# Side-chain swaps in a nanobody against HPr

The target is the phosphocarrier protein HPr from Anaerolineae.

Target sequence: MSEINVIIKHPEGLHARPAALLARMAQQFQSDIKVILGRWSADAKSILEILTLGADQGAEVCVSADGEDADQAVEAIREFVEANFGEEIIERDETGEPQELDKPDEPDHTQDQTPS

Starting nanobody, numbered sequentially rather than by an antibody scheme: QVQLQESGGGLVQAGGSLRLSCAASGHTSMLYIMGWFRQAPGKEREFVGAINGYDGSTSYADSVKDRFTISRDNAKNTVYLEMNNLKPEDTAVYYCAASFFNLDDPDLPEEYDYWGQGTQVTVSS

Predicted complex (target, then binder):
Amino acid sequence: MSEINVIIKHPEGLHARPAALLARMAQQFQSDIKVILGRWSADAKSILEILTLGADQGAEVCVSADGEDADQAVEAIREFVEANFGEEIIERDETGEPQELDKPDEPDHTQDQTPS
Amino acid sequence: QVQLQESGGGLVQAGGSLRLSCAASGHTSMLYIMGWFRQAPGKEREFVGAINGYDGSTSYADSVKDRFTISRDNAKNTVYLEMNNLKPEDTAVYYCAASFFNLDDPDLPEEYDYWGQGTQVTVSS
């Protein structure tokens, strides 16, 4: 059994896409996993329950896991949330854009990240 | 954020062996599967193999499955590609890739979320 607290930094909070990504991540683990916001709790493997929490940007949620892989599950989910669900966290003053590519989809002729 | 860095490439004679490394840094606990791809000059990028980061299960392209082995050292966040009985047709830039999710079809490059810079492997005849 493991618990962690994370802050939802995604501009849209735990809405359609972040909720779907979180549920997919949680479904990879055997443990029972809950996302808790105040008095409310959602099965982290259920997109519908996550959406119902109403966690907006800036919300602090508790992720609680119970099972054989509970420690691994909370650690993976914490990092996934901190990595903005696989989308790069772009602060406006660093890049000047509020939205960033998740990753480059360039053709891989030499390497997609290039040497420079 | 995850960064992947390949190393261990170089020149080797046919029949020889080489071990590539892919070191992952950043949010590595969220990575579920890691894969190796390669691209020869003038050819399409092709799947080499993949490893599940949780249970260690592996899959390989048919062209390499008897000669290449993928392993992972979780303590070092590093995945290895051991290449044996190398052939000139193995000459390519080798890329490490990673995904947050388990993949039904790990040979599709578009399914991978992070990529390394690549390391050159050249097999002389």

All structures and effects described here are predictions from a structural model, unverified by measurement.

## Y54R

The starting design is the first reference. Its Tyr54, in CDR2, rests against the target's Phe29 and Gln72. With Y54R, the predicted association with the target improves, and this candidate becomes the reference.

Arg54 keeps the contact with Phe29 but leaves Gln72, and the binder shifts so that its Met30 reaches the target's Ala76. A positive charge may suit this acidic target, although Arg54 forms no salt bridge.

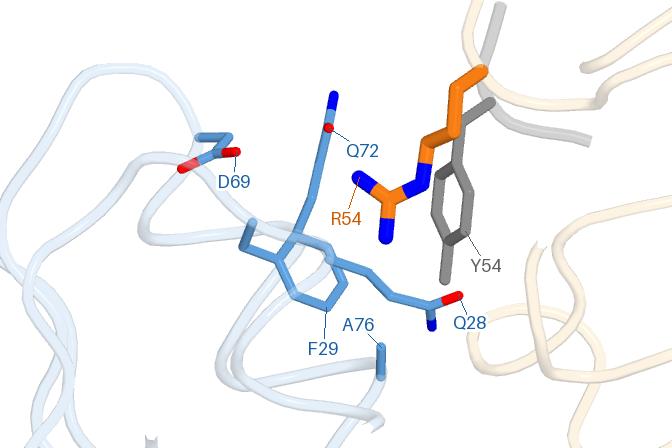
Y54R near the target's Gln28, Phe29 and Gln72, with the old side chain in gray, the new one in orange and target residues in blue. The close-ups each come from a single predicted structure, whose polar contacts are dashed; only those that persist from model to model count as bonds in the text.

## Y112W

The binder's Tyr112, in CDR3, has no lasting contact with the target. According to the model, Y112W leaves binding essentially unaffected, and the reference stands.

The larger ring finds no partner either, which probably explains the indifference. The binder's Met30 loses touch with the target's Ala76 at no evident cost.

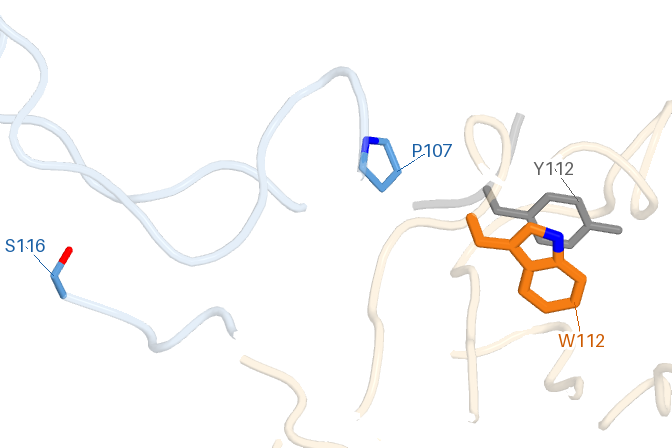
Y112W with the target's Pro107 and Ser116.

## D113N

The binder's Asp113, also in CDR3, only grazes the target's Pro104. Applied to the reference, D113N is predicted to favor binding, and it is carried forward.

Asn113 touches Pro104 just as lightly, but the pose changes and the binder's Phe100 now meets the target's Met25. Asparagine keeps the shape of aspartate without its charge, so reduced repulsion from the acidic target is a plausible reason.

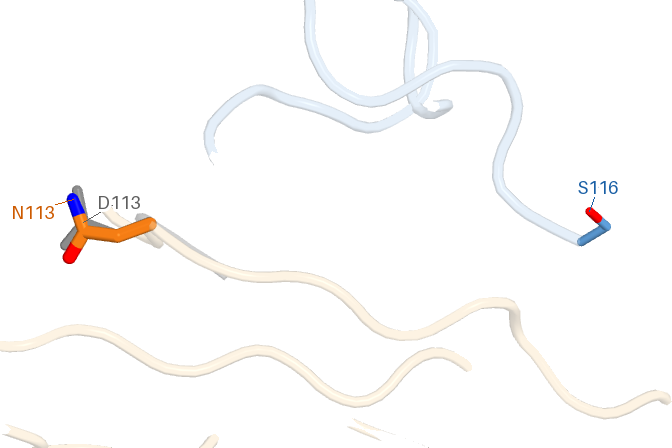
D113N with the target's Ser116.

## F101Q

The binder's Phe101, in CDR3, lies against Leu21, Arg24, Met25 and Phe80 of the target. With F101Q, the modelled association deteriorates sharply, and the swap is dropped.

Gln101 touches and hydrogen-bonds to Arg24 but abandons the rest of the patch. The binder moves: its Arg54 gains a hydrogen bond to the target's Gln28, its Asn102 loses a backbone bond to that residue, and its Met30 leaves the target's Ala76. The new polar bonds apparently cannot repay the loss of a ring buried on a largely hydrophobic surface.

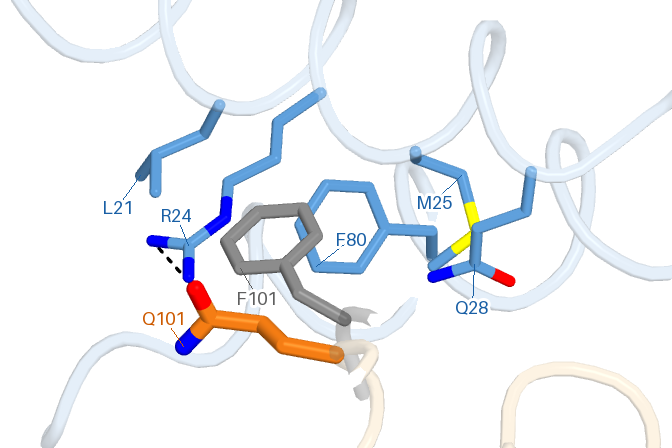
F101Q among the target's Leu21, Arg24, Met25, Gln28 and Phe80.

## F100P

The neighboring CDR3 residue, Phe100, contacts the target's Met25, Phe80 and Gly86, and its backbone hydrogen-bonds to the target's Gln28. According to the model, F100P increases binding, and this candidate becomes the reference.

Pro100 retains the backbone bond and the Phe80 contact while giving up Met25 and Gly86. The binder's Asn113 now hydrogen-bonds to the backbone of Gly86. The compact proline may leave room for that bond or steady the loop, offsetting the lost packing.

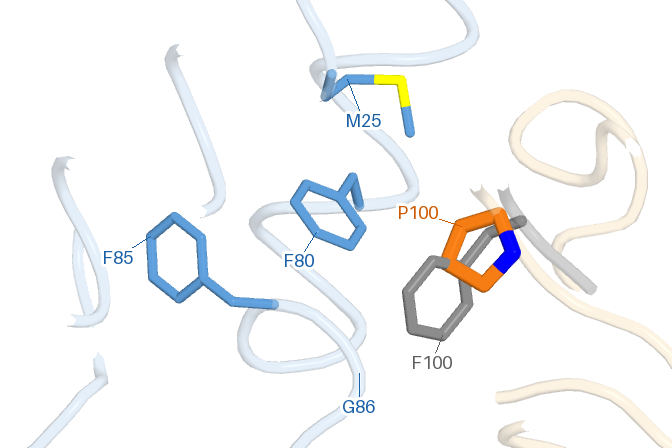
F100P beside the target's Met25, Phe80, Phe85 and Gly86.

## F101Q with Pro100 in place

In the new reference, the binder's Phe101 still covers the target's Leu21, Arg24, Met25 and Phe80. Applied here, F101Q is predicted to disfavor binding strongly and is not kept.

Gln101 again engages only Arg24, to which the binder's Asn102 adds a backbone hydrogen bond. This time the pose holds, which points more directly to lost hydrophobic packing as the cause.

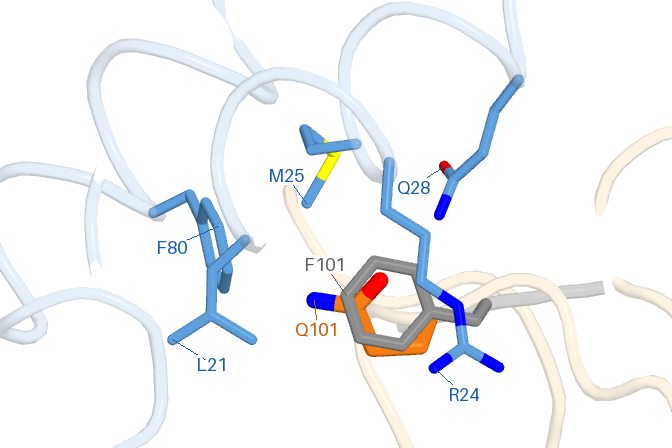
F101Q in the Pro100 design, with the target's Leu21, Arg24, Met25 and Phe80.

## G26R

The binder's Gly26, at the start of CDR1, brushes the target's Glu79. With G26R, the computed association becomes much weaker, and the reference is unchanged.

Arg26 finds no stable partner, despite the nearby glutamate, and the binder shifts. The contacts do not explain so large a loss. Glycine can adopt backbone angles that other residues resist, and CDR1 may depend on that freedom.

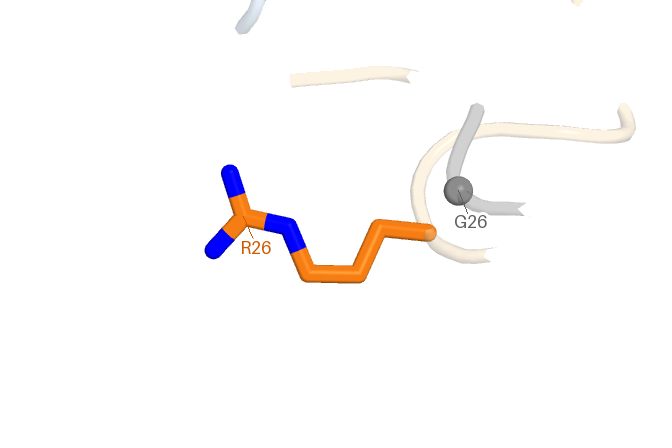
G26R, with no target residue close enough to be drawn.

## G26P + R54P + L103I

In the reference, Gly26 lightly touches the target's Glu79, Arg54 leans on its Phe29, and Leu103 of CDR3 skims its Arg24. According to the model, G26P + R54P + L103I greatly decreases binding, so none of these swaps is kept.

All three new residues lack a persistent target contact, and in the altered pose the binder's His27 parts from the target's Glu82. The prolines may distort CDR1 and CDR2, but the blame cannot be assigned to one swap.

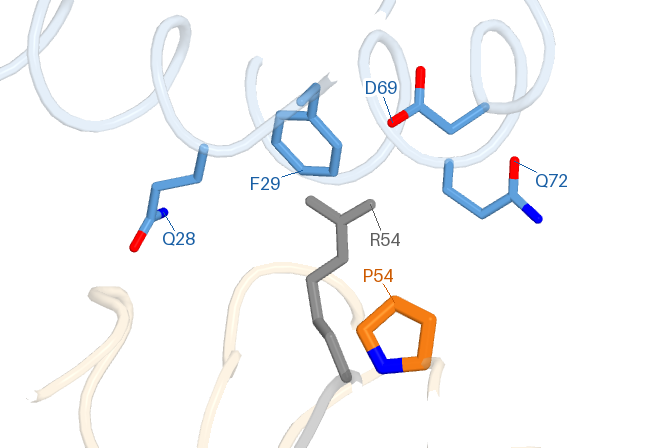
R54P near the target's Gln28, Phe29, Asp69 and Gln72.

## T28S + Y32M + F101Y

In CDR1, the backbone of Thr28 hydrogen-bonds to the target's Glu79, and Tyr32 lies against the target's Gln28. The binder's Phe101 occupies its hydrophobic patch. Applied to the reference, T28S + Y32M + F101Y is expected to disfavor binding heavily, and the candidate is set aside.

Ser28 and Met32 preserve their predecessors' contacts, and the binder's Ser29 gains a hydrogen bond to Glu79. Tyr101 holds the target's Arg24, Met25 and Phe80 but loses Leu21. Its hydroxyl may fit poorly there, though the other swaps could also contribute.

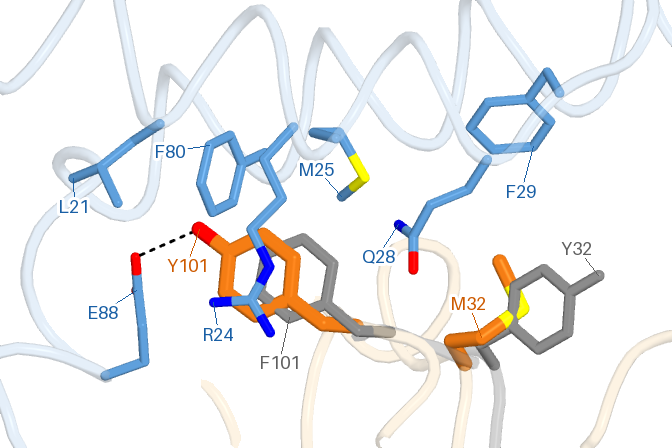
F101Y and Y32M with the target's Leu21, Arg24, Met25, Gln28, Phe29 and Phe80.

## S29A + Y32F + G53I

The binder's Ser29 makes a backbone hydrogen bond to the target's Glu79, its Tyr32 contacts the target's Gln28, and its Gly53, in CDR2, has no regular partner. With S29A + Y32F + G53I, the predicted association improves, and all three swaps enter the reference.

Ala29 keeps the backbone bond and nestles against the target's Glu75 and Glu79, while Phe32 reaches the target's Phe29 as well as Gln28. Ile53 makes no lasting contact. The pose shifts, and the binder's Met30 loses a backbone bond to Glu79. Closer nonpolar packing by CDR1 is a reasonable explanation, but no swap can be credited individually.

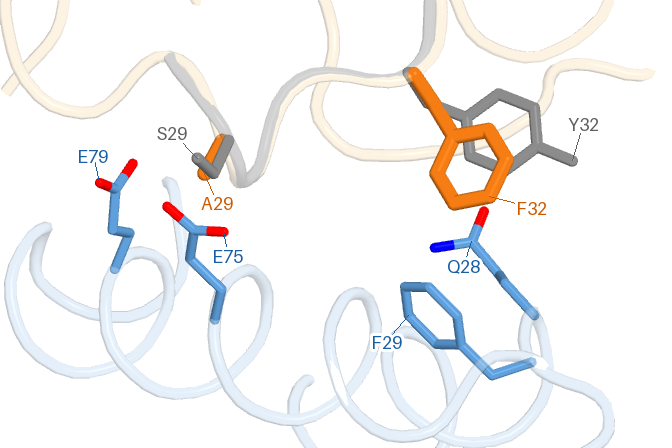
S29A and Y32F with the target's Gln28, Phe29, Glu75 and Glu79.

## T28R + F101L + Y114D

The binder's Thr28 bonds through its backbone to the target's Glu79, its Phe101 sits on the patch around Met25, and Tyr114 of CDR3 just reaches the target's Ala83 and Gly86. According to the model, T28R + F101L + Y114D decreases binding by a wide margin, and the reference stays.

Arg28 keeps the backbone bond, Leu101 misses the target's Leu21, and Asp114 has no steady contact. As the binder moves, its Met30 and Asn102 gain backbone bonds to the target's Glu79 and Arg24, respectively. Leucine may underfill the patch and the added aspartate may be repelled, but these effects cannot be separated.

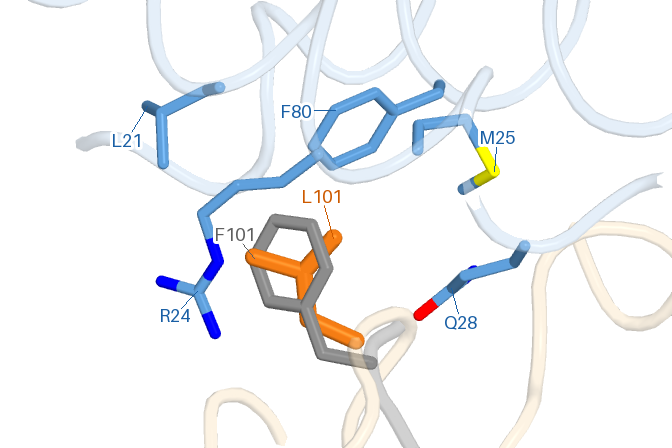
F101L among the target's Leu21, Arg24, Met25, Gln28 and Phe80.

## G26Q + R54Y + F101I

The binder's Gly26 grazes the target's Glu79, Arg54 contacts the target's Phe29, and Phe101 spans its Leu21, Arg24, Met25 and Phe80. Applied to the reference, G26Q + R54Y + F101I is predicted to disfavor binding severely and is discarded.

The model cannot place this candidate reliably, so no new contacts can be described. It alters two positions already seen to be sensitive and reverses an earlier gain, and any of these changes could contribute.

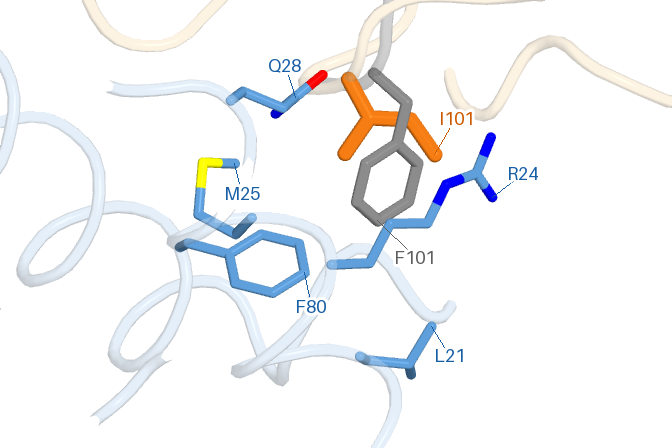
F101I laid onto the reference's pose, with the target's Leu21, Arg24, Met25 and Phe80.

## P100D

The binder's Pro100 touches the target's Phe80 and makes a backbone hydrogen bond to its Gln28. With P100D, the modelled association falls steeply, and proline is retained.

Asp100 keeps both interactions, but the binder repositions. Its His27, Met30 and Asn113 lose their links to the target's Glu82, Ala76 and Gly86, respectively, while the framework's Arg45 gains a salt bridge to the target's Asp112. A carboxylate pressed against Phe80 probably pays a high price for shedding water.

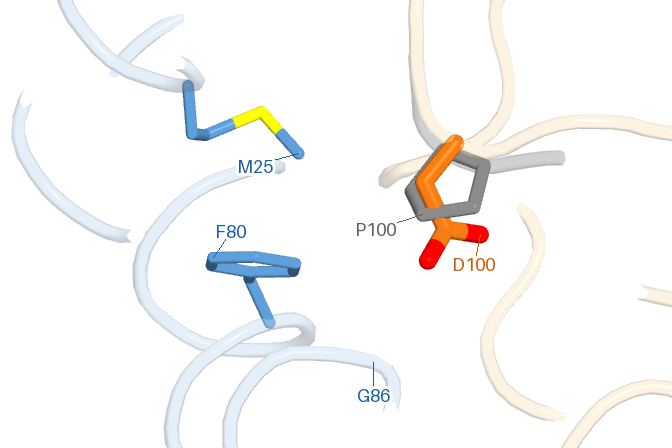
P100D beside the target's Met25, Phe80 and Gly86.

## A29L

The binder's Ala29 rests on the target's Glu75 and Glu79, with a backbone bond to the latter. According to the model, A29L leaves binding about the same, so alanine stays.

Leu29 makes the same contacts, and a shift in pose restores the backbone bond from the binder's Met30 to Glu79. The extra bulk presumably remains exposed and adds little.

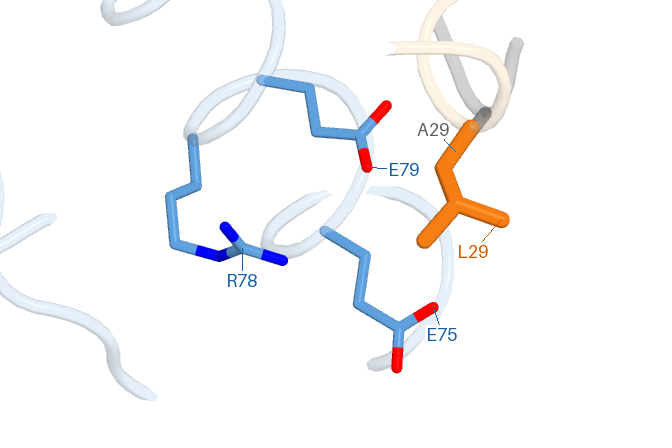
A29L with the target's Glu75, Arg78 and Glu79.

## P100F

The binder's Pro100 contacts the target's Phe80 and Gln28, and P100F returns it to the starting residue. Applied to the reference, this swap is predicted to be binding-neutral, and the reference stands.

In an adjusted pose, Phe100 regains the target's Met25 and Gly86, while the binder's Asn113 loses its bond to Gly86. Packing and hydrogen bonding seem to trade evenly here, so proline's earlier advantage may depend on the surrounding sequence.

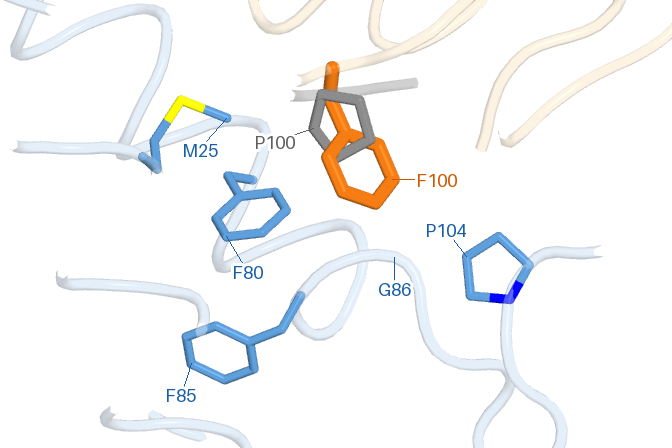
P100F with the target's Met25, Phe80, Phe85, Gly86 and Pro104.

## P109L

The binder's Pro109, in CDR3, has no sustained contact with the target. With P109L, the predicted association holds about level, and the swap is not adopted.

Leu109 also stays clear of the target, which likely accounts for the tolerance. The pose changes and the binder's Glu111 forms a salt bridge with the target's Arg24, without apparent net benefit.

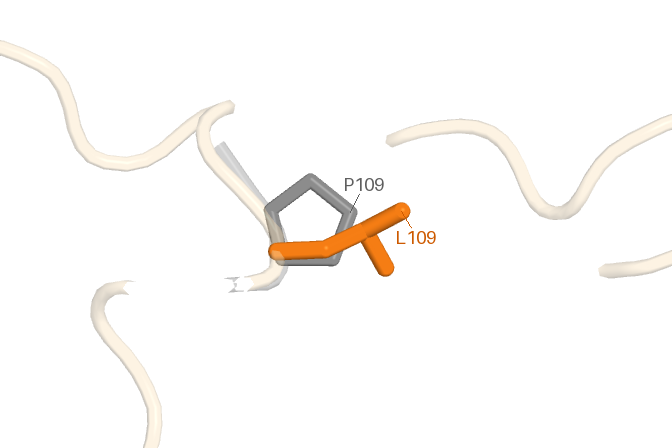
P109L with the reference binder laid onto the candidate's pose, and no target residue near enough to be drawn.

## A29H

The binder's Ala29 lies against the target's Glu75 and Glu79 and bonds to Glu79 through its backbone. According to the model, A29H makes little difference to binding, and the reference is kept.

His29 preserves these contacts and adds a side-chain hydrogen bond to Glu79, to which the binder's Met30 also bonds through its backbone as the pose shifts. Such exposed bonds compete with water and probably yield little.

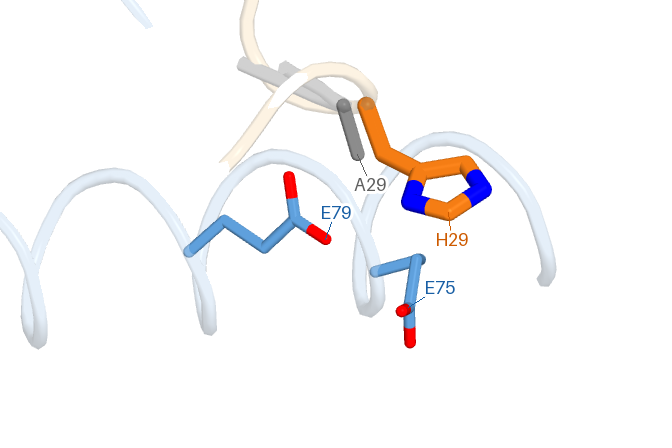
A29H with the target's Glu75 and Glu79.

## The resulting design

The best design carries S29A + Y32F + G53I + Y54R + F100P + D113N. It is predicted to bind far better than the starting nanobody, and its interface is modelled with confidence.

Final sequence: QVQLQESGGGLVQAGGSLRLSCAASGHTAMLFIMGWFRQAPGKEREFVGAINIRDGSTSYADSVKDRFTISRDNAKNTVYLEMNNLKPEDTAVYYCAASPFNLDDPDLPEEYNYWGQGTQVTVSS

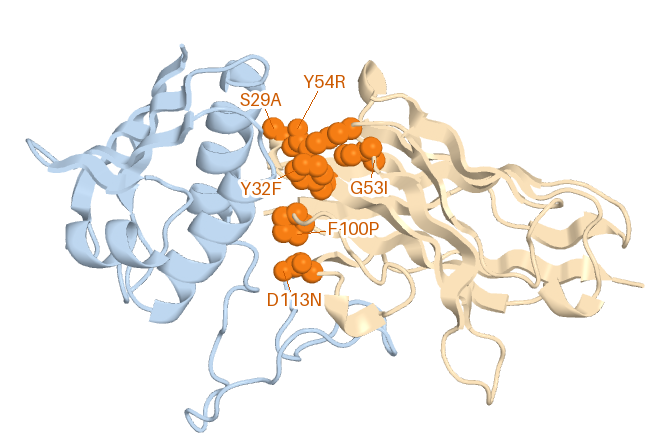
The final complex, with the target in pale blue, the binder in pale orange and the side chains that differ from the start as orange spheres.

## What this target wants from a binder

The predictions favor phenylalanine at binder position 101, covering the target's Leu21, Arg24, Met25 and Phe80. Glutamine alone is very costly, and tyrosine, leucine and isoleucine each appear only in multiple swaps that fare far worse. Position 100 suits a nonpolar residue, proline or phenylalanine, against Phe80. The backbones of binder residues 100 and 102 hydrogen-bond to the target's Gln28.

CDR1 holds the target's helix from Glu75 to Ala83, with His27 and Met30 supplying packing and the backbones of residues 28 and 29 bonding to Glu79. Position 29 accepts alanine, leucine or histidine about equally. Phe32, introduced together with Ala29 and Ile53, joins Arg54 against the target's Phe29. The model prefers arginine to tyrosine at binder position 54, and neutral asparagine to aspartate at 113.

The predictions argue against replacing the binder's Gly26, placing an acidic side chain at position 100, or trading hydrophobic packing at 101 for hydrogen bonds. Larger side chains at binder positions 109 and 112, which make no lasting contact with the target, bring no predicted gain.